# Editing a nanobody against an S24 family peptidase

A tryptophan on a short helix is the landmark of this site on an S24 family peptidase from an unclassified Nonomuraea. Two more tryptophans lie on nearby strands, and a polar loop runs alongside. All structures and effects described here are computed predictions, and none has been confirmed by experiment.

Target sequence: MRVRVEGDSMRPGLLPGDWLLVRRSVPIRPGDVVVARLPGDPSRLIVKRAAWQGEDGWWLESDNQRASGRRDSWDFGPVTDVVGRVVLRYWPPRCHSPRRHSSRGHSPRRRAR

Starting nanobody sequence: QVQLQESGGGLVQAGGSLRLSCAASGSLSGLNNAGWYRQAPGKLRELVAAIIKDGKTGYADSVKGRFTISRDNAKNTVYLQMNSLKAEDTAVYYCNAREREGDYTVMYWGQGTQVTVSS

Numbering is sequential along each chain and follows no antibody scheme. At the start, the target's helical Trp74 meets the binder's Leu47, Ala50, Ile52 and Arg98. The strand tryptophans, Trp52 and Trp59, face the binder's framework and CDR2, while CDR3 reaches the target loop from Gln65 to Arg70. Each round edits the incumbent, the best nanobody so far, and is judged against it.

## Round 1: Thr57Ile and Thr105Leu

Thr57 in CDR2 grazes the target's Trp59 and Pro78, and Thr105 in CDR3 grazes its Gln65. In predicted binding, the pair is probably indistinguishable from the incumbent, and it is not kept. Ile57 only brushes Pro78 and Leu105 only brushes Gln65, so the added hydrophobic surface apparently finds little to cover.

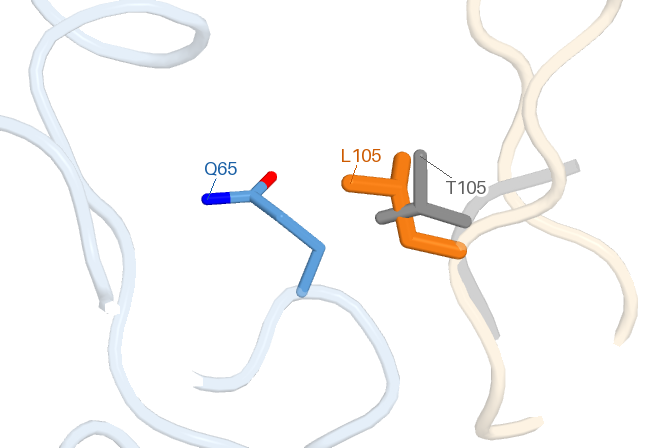
Thr105Leu is shown with the target's Gln65, with the old side chain in gray, the new one in orange and the target in blue. Each close-up shows one of several predicted models, with close polar atoms joined by dashes; the text follows the consensus of the predictions, so the two can differ.

## Round 2: Ala34Val and Arg98Thr

Ala34 in CDR1 lightly touches the target's Trp74, while Arg98 in CDR3 lies against that ring and hydrogen-bonds to Gln65. In a word, the prediction is worse, and both edits are dropped. The variant has no reliable placement on the target. Threonine may be too short to replace arginine's contacts, but neither edit is tested alone.

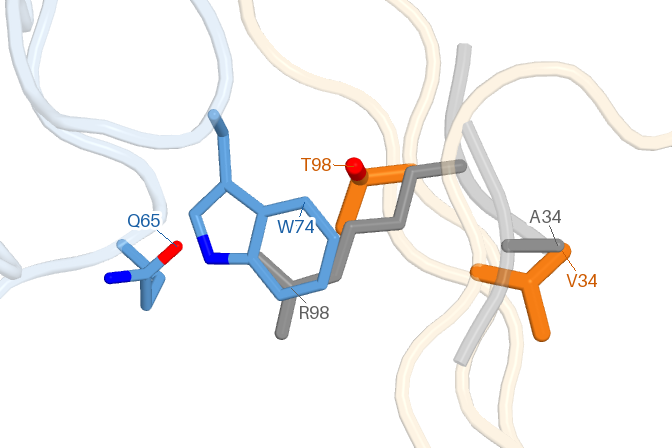
Arg98Thr and Ala34Val are shown with the target's Gln65 and Trp74.

## Round 3: Ala50His and Gly58Phe

In CDR2, Ala50 rests against the target's Trp59 and Trp74, and Gly58 skims its Trp52 and Trp59. Carrying both edits, the modelled complex appears less stable than the incumbent, which stays.

His50 keeps alanine's partners, and Phe58 spreads over the target's Trp52, Trp59, Gly77 and Pro78. The binder's Asn33 gains packing on Trp74, and its Arg98 gains salt bridges to Asp72 and Asp75. However, framework Leu47 loses Trp74 and Ala60 loses Trp52, suggesting that the added bulk unseats the binder despite the new contacts.

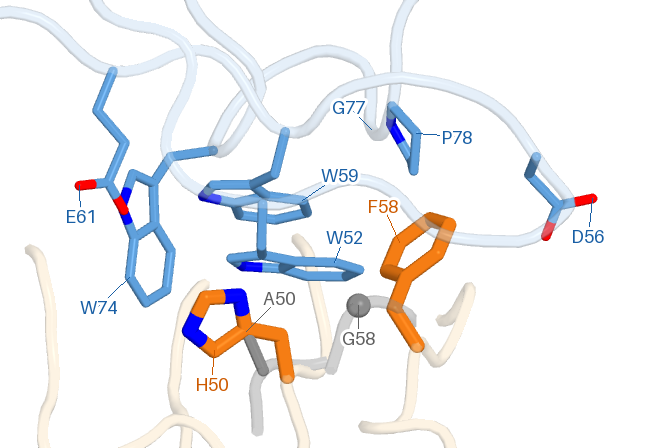
Ala50His and Gly58Phe are shown with target residues including Trp52, Trp59, Trp74 and Pro78.

## Round 4: Gly30Asp and Met107Gln

Gly30 in CDR1 has no consistent target contact, and Met107 in CDR3 leans on the target's Gln65. The modelled variant looks like neither a better nor a worse binder, and it is set aside. Asp30 also finds no steady partner. Gln107 only grazes Gln65, while the binder's Lys56 picks up the target's Gly77. Methionine's packing here may be dispensable.

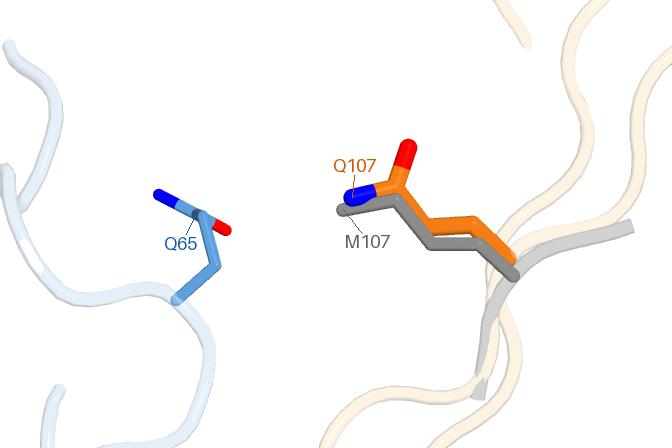
Met107Gln is shown with the target's Gln65.

## Round 5: Thr105Glu

Thr105 makes only a glancing contact with the target's Gln65. With glutamate in its place, predicted binding goes up, and this variant becomes the incumbent. Glu105 forms a salt bridge with the target's Arg70. That likely explains the gain, since neither threonine nor the leucine of round 1 offers a complementary charge.

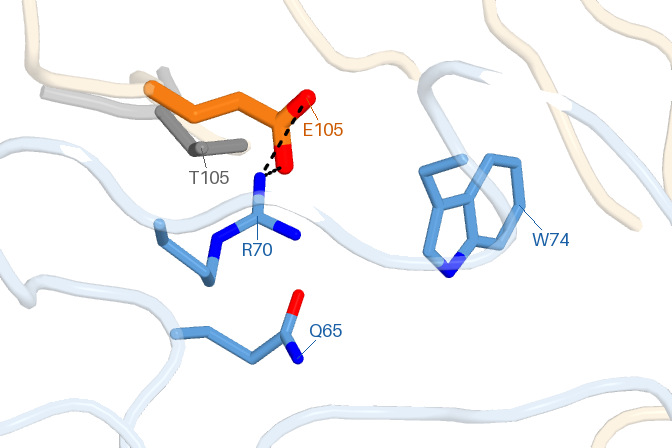
Thr105Glu is shown with the target's Gln65, Arg70 and Trp74.

## Round 6: Ala50Pro

The methyl group of Ala50 sits against the target's Trp59 and Trp74. One would expect the proline variant to bind more tightly than the incumbent, and the edit is carried forward.

Pro50 adds the target's Trp52 and so touches all three tryptophans. Its compact, nonpolar ring plausibly fills the space between them. The gain comes even though the binder's Ile52 and Lys56 lose their contacts with the target's Phe76.

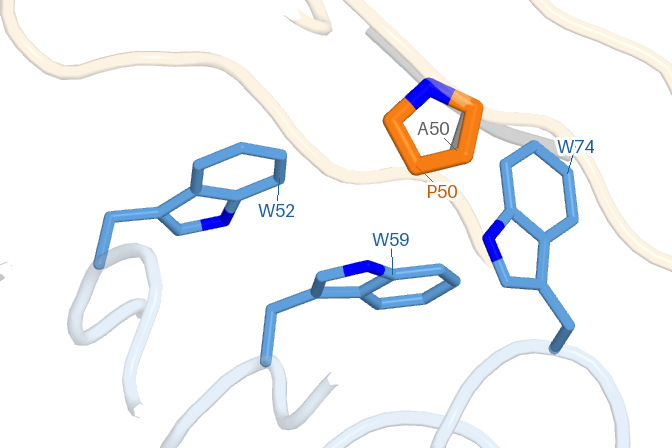
Ala50Pro is shown with the target's Trp52, Trp59 and Trp74.

## Round 7: Asn33Trp and Pro50Leu

Asn33 in CDR1 hydrogen-bonds to the backbone of the target's Trp74, and Pro50 nestles among the three tryptophans. The pair is predicted to bind far more loosely than the incumbent and is discarded. No dependable arrangement of the complex emerges. Both replacements are larger, so either could crowd Trp74.

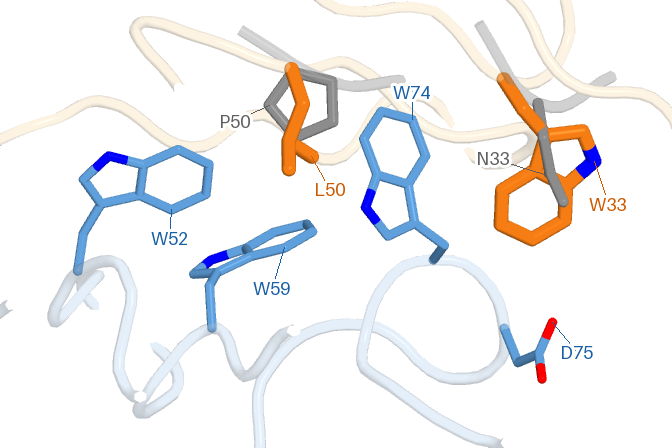
Pro50Leu and Asn33Trp are shown with the target's Trp52, Trp59, Trp74 and Asp75.

## Round 8: Ile52Val and Asp103Leu

The binder's Ile52, in CDR2, contacts the target's Trp59 and Trp74. Asp103 in CDR3 shares a main-chain hydrogen bond with the target's Gly69. The computed verdict is worse, so the incumbent stands.

Val52 retains both tryptophans, while Leu103 keeps the hydrogen bond and adds packing on Gly69. The contacts do not explain the decline, although valine, one carbon smaller, may fit the rings less snugly.

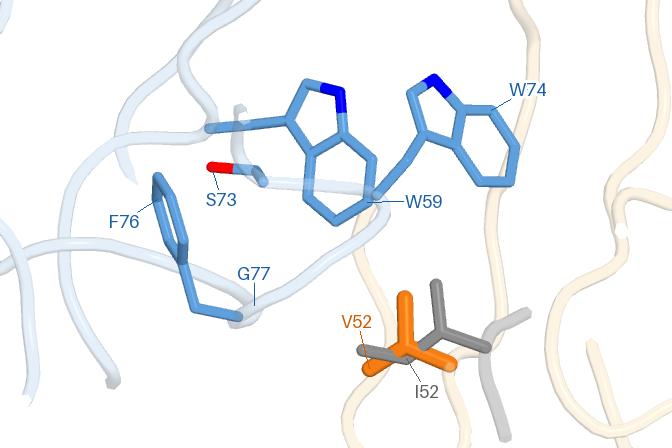
Ile52Val is shown with target residues including Trp59, Trp74 and Phe76.

## Round 9: Glu105Tyr

Glu105 pairs with the target's Arg70 but also lies near the like-charged Asp75. Carrying tyrosine, the predicted complex appears much less stable, and glutamate stays.

Tyr105 rests on the target's Gly69 and hydrogen-bonds to Asp75, but the salt bridge is gone. The binder's Arg100 also loses its hydrogen bond to the Arg70 backbone, and Ala60 loses the target's Trp52. The new contacts seem a poor exchange for the charge pair and its neighbors.

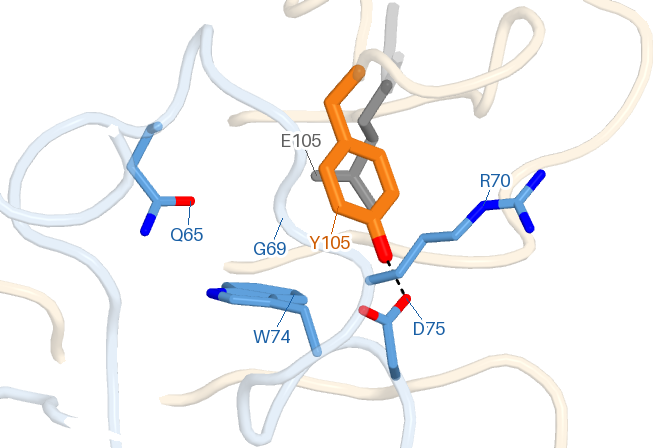
Glu105Tyr is shown with target residues including Gly69, Arg70 and Asp75.

## Round 10: Asp103Leu

Asp103 holds the target's Gly69 backbone to backbone. The modelled leucine variant looks neither stronger nor weaker than the incumbent and is not adopted. The hydrogen bond survives, as it needs no particular side chain. This points to Ile52Val as the likelier cause of the decline in round 8.

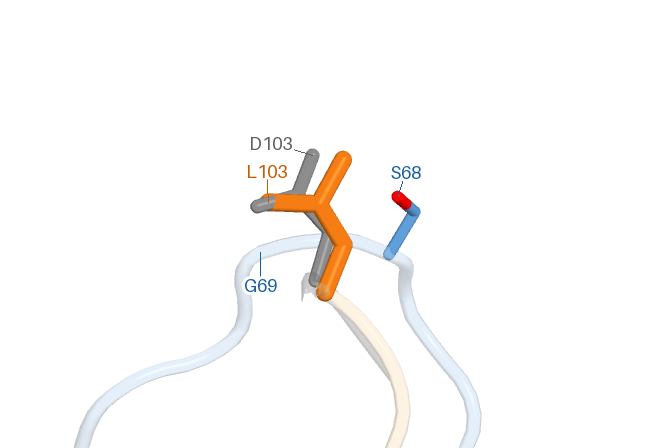
Asp103Leu is shown with the target's Ser68 and Gly69.

## Round 11: Arg98Gln and Glu105Asp

Arg98 contacts the target's Gln65 and Trp74 and sits near the like-charged Arg70, the salt-bridge partner of Glu105. With both edits applied, predicted binding falls sharply, and neither is retained.

Gln98 stays on Trp74 but hydrogen-bonds to Arg70 instead of Gln65. Asp105 keeps the salt bridge, while the binder's Arg100 loses the Arg70 backbone. The shorter side chains may shift CDR3 against the target loop, though their effects cannot be separated. A salt bridge alone evidently does not secure this region.

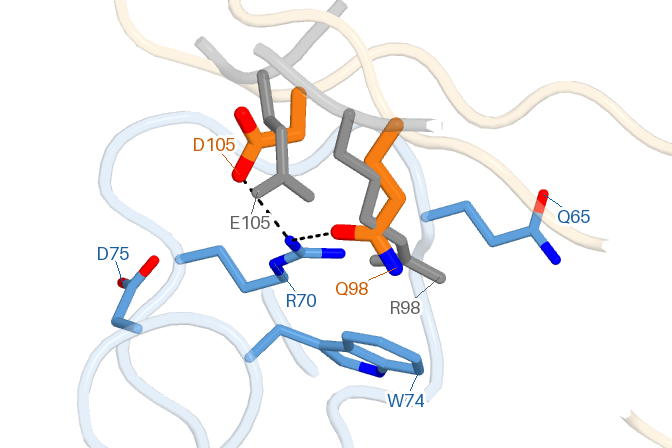
Glu105Asp and Arg98Gln are shown with the target's Gln65, Arg70, Trp74 and Asp75.

## Round 12: Arg98Trp

Arg98 lies along the target's Trp74 and hydrogen-bonds to its Gln65. The tryptophan variant is expected to bind much more weakly, so arginine remains.

Trp98 packs against Arg70 and Trp74 without the Gln65 bond, and the binder's Tyr37 gains a hydrogen bond to the target's Glu61. Meanwhile, Arg100 and Asp103 of CDR3 lose their bonds to the target backbone at Arg70 and Gly69. The rigid, bulky ring may push the two loops apart.

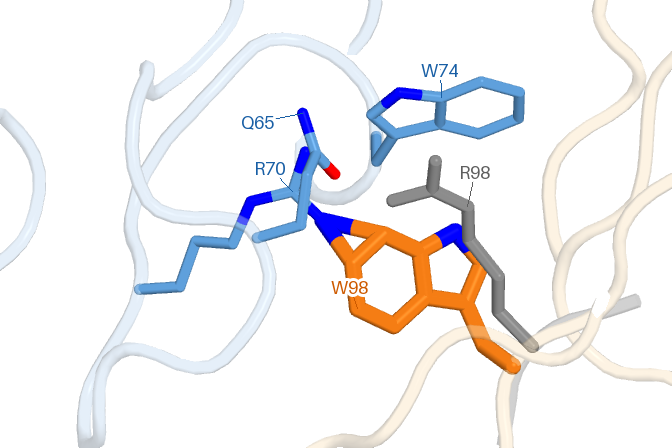
Arg98Trp is shown with the target's Gln65, Arg70 and Trp74.

## Round 13: Pro50Tyr

Pro50 touches the target's Trp52, Trp59 and Trp74. Tyrosine here is predicted to make binding far looser and is not carried forward. The binder has no trustworthy position on the target. Together with the histidine and leucine variants, this single edit suggests that the space between the tryptophans is too small for a large side chain.

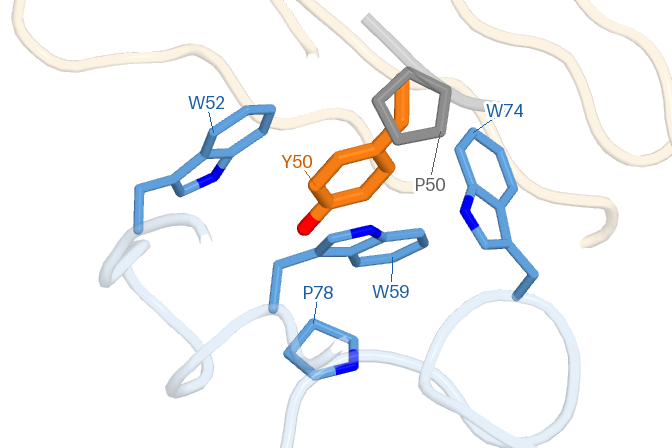
Pro50Tyr is shown with the target's Trp52, Trp59, Trp74 and Pro78.

## Round 14: Ile52His and Gly58Ser

The binder's Ile52 lies against the target's Trp59 and Trp74, and Gly58 just reaches the target's Trp52. Summed up in a word, the prediction is worse, and the incumbent is unchanged.

His52 keeps Trp59 and hydrogen-bonds to the backbone of the target's Ser73, but gives up Trp74. Ser58 hydrogen-bonds to Trp52 and packs against both strand tryptophans. Losing the nonpolar contact with Trp74 is a plausible cost, although the pair does not isolate it.

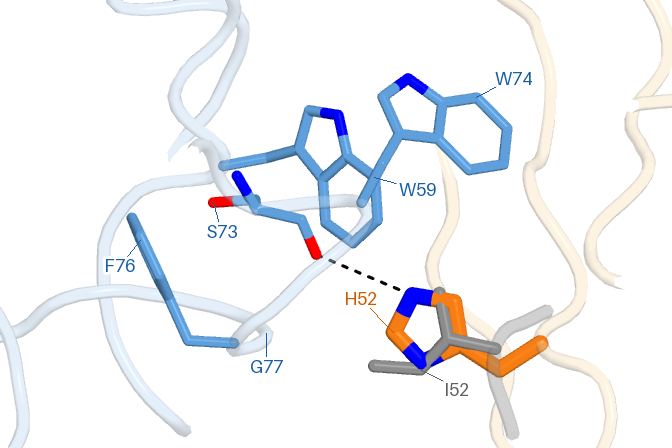
Ile52His is shown with target residues including Trp59, Ser73 and Trp74.

## Round 15: Tyr59Arg

The binder's Tyr59, in CDR2, has only marginal contact with the target's Trp52. Carrying arginine, the computed complex appears about as stable as the incumbent, which is retained. Arg59 gains a hydrogen bond to Trp52, but through its backbone, so neither side chain seems to offer the target much.

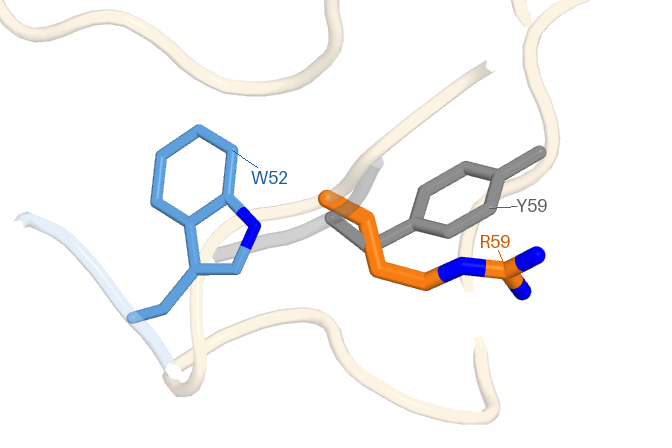
Tyr59Arg is shown with the target's Trp52.

## Round 16: Pro50Ala and Asp54Ser

Pro50 contacts all three target tryptophans, whereas Asp54 in CDR2 has no lasting partner. The modelled variant looks like a worse binder and is dropped.

Ser54 likewise stays clear of the target. Ala50 loses the target's Trp52, and the binder's Asn33 loses its bond to the Trp74 backbone. The binder's Ile52 and Lys56 gain Phe76 and Pro78, respectively, apparently without compensating. The result mirrors round 6, making the loss of proline the probable cause.

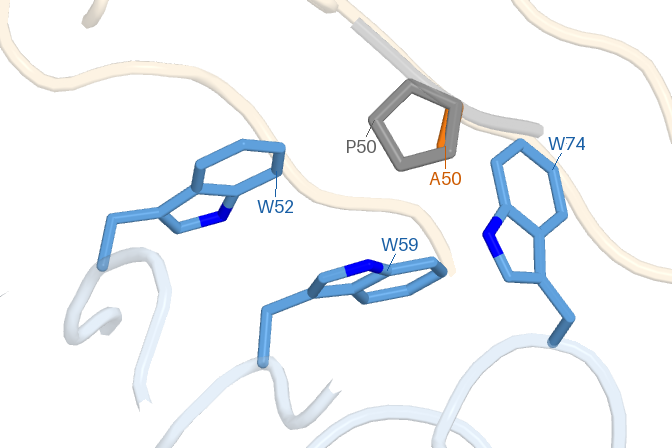
Pro50Ala is shown with the target's Trp52, Trp59 and Trp74.

## Round 17: Arg98Leu

Arg98 bonds to the target's Gln65 and covers Trp74, close to the positive charge of Arg70. With leucine there, predicted binding stays about flat, and the incumbent keeps arginine.

Leu98 packs against Arg70 and Trp74, removing both the Gln65 bond and the charge repulsion. The binder's Tyr37 engages the target's Glu61, Leu47 trades packing on Trp74 for a backbone bond to Trp52, and Arg100 releases the Arg70 backbone. The Gln65 and Arg100 bonds also vanish in rounds 11 and 12, so their loss alone cannot explain those large declines. A nonpolar side chain of moderate size may simply fit better than glutamine or tryptophan.

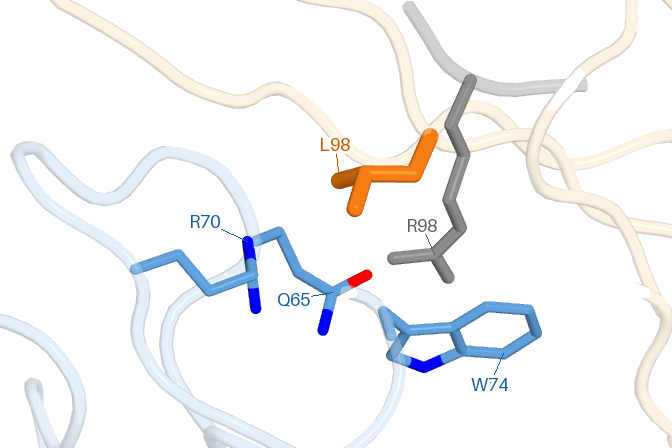
Arg98Leu is shown with the target's Gln65, Arg70 and Trp74.

## Round 18: Ala34Val and Tyr59Ala

The binder's Ala34 grazes the target's Trp74, and its Tyr59 grazes the target's Trp52. One would expect this variant to bind more tightly, and it becomes the incumbent.

Val34 and Ala59 make the same faint contacts as before, so the interface offers no clear explanation, and neither edit can be credited alone. Valine's acceptance here does suggest that Arg98Thr was the liability in round 2.

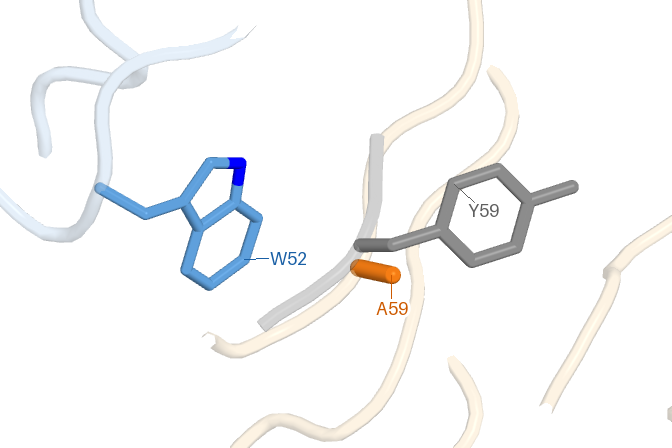
Tyr59Ala is shown with the target's Trp52.

## Round 19: Gly58Ser and Met107Gln

Gly58 skims the target's Trp52, and Met107 rests on its Gln65. The pair is predicted to bind more tightly than the incumbent, and both edits are kept.

Ser58 hydrogen-bonds to Trp52 and packs against Trp52 and Trp59, while Gln107 only brushes Gln65. The binder's Ala59 gains a backbone bond to Trp52, Ile52 and Lys56 regain the target's Phe76, and Glu105 no longer sits close to Asp75. Serine is the more plausible contributor, which would implicate Ile52His in round 14, but it is never tested alone.

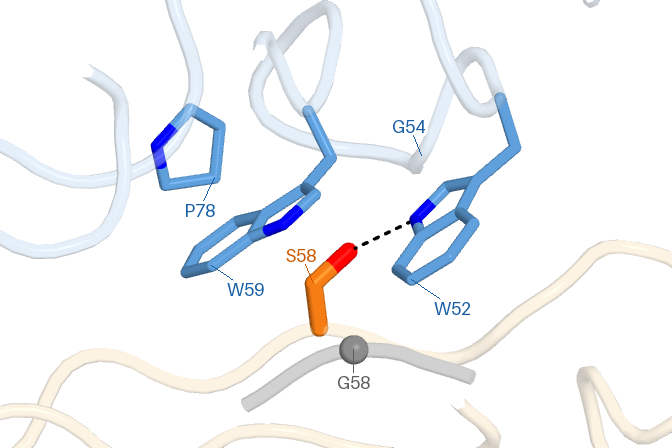
Gly58Ser is shown with the target's Trp52, Gly54, Trp59 and Pro78.

## The resulting design

The best design overall carries Ala34Val, Ala50Pro, Gly58Ser, Tyr59Ala, Thr105Glu and Met107Gln. It is predicted to bind far better than the starting nanobody, with a confidently modelled interface.

Final nanobody sequence: QVQLQESGGGLVQAGGSLRLSCAASGSLSGLNNVGWYRQAPGKLRELVAPIIKDGKTSAADSVKGRFTISRDNAKNTVYLQMNSLKAEDTAVYYCNAREREGDYEVQYWGQGTQVTVSS

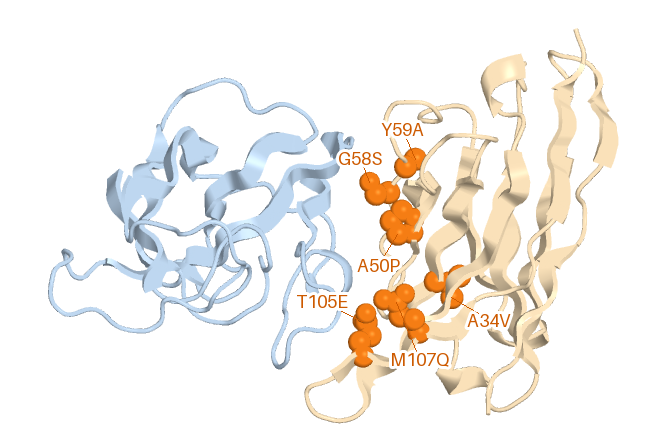
The whole final complex is shown with the target in pale blue, the binder in pale orange and the side chains that differ from the start as orange spheres.

## What this target wants from a binder

The predictions favor compact, nonpolar packing against the target's Trp52, Trp59 and Trp74. Proline at binder position 50 touches all three, supported by Leu47. Isoleucine is preferred at binder position 52, and a small polar serine appears to suit 58. The binder's Asn33 and Lys56 add hydrogen bonds to the target backbone at Trp74 and Phe76.

At the polar loop, the predictions favor glutamate at binder position 105, paired with the target's Arg70. Position 98 takes arginine or leucine against Trp74. The binder's Arg100 holds the Arg70 backbone and the charge of Asp75, while position 103 works through its main chain and tolerates leucine.

The predictions disfavor large side chains at binder position 50, tryptophan at 98 and tyrosine at 105. Paired edits also caution against valine or histidine at 52, threonine or glutamine at 98, aspartate at 105, tryptophan at 33 and phenylalanine at 58. Added contacts are a poor guide when they come at the expense of the existing fit.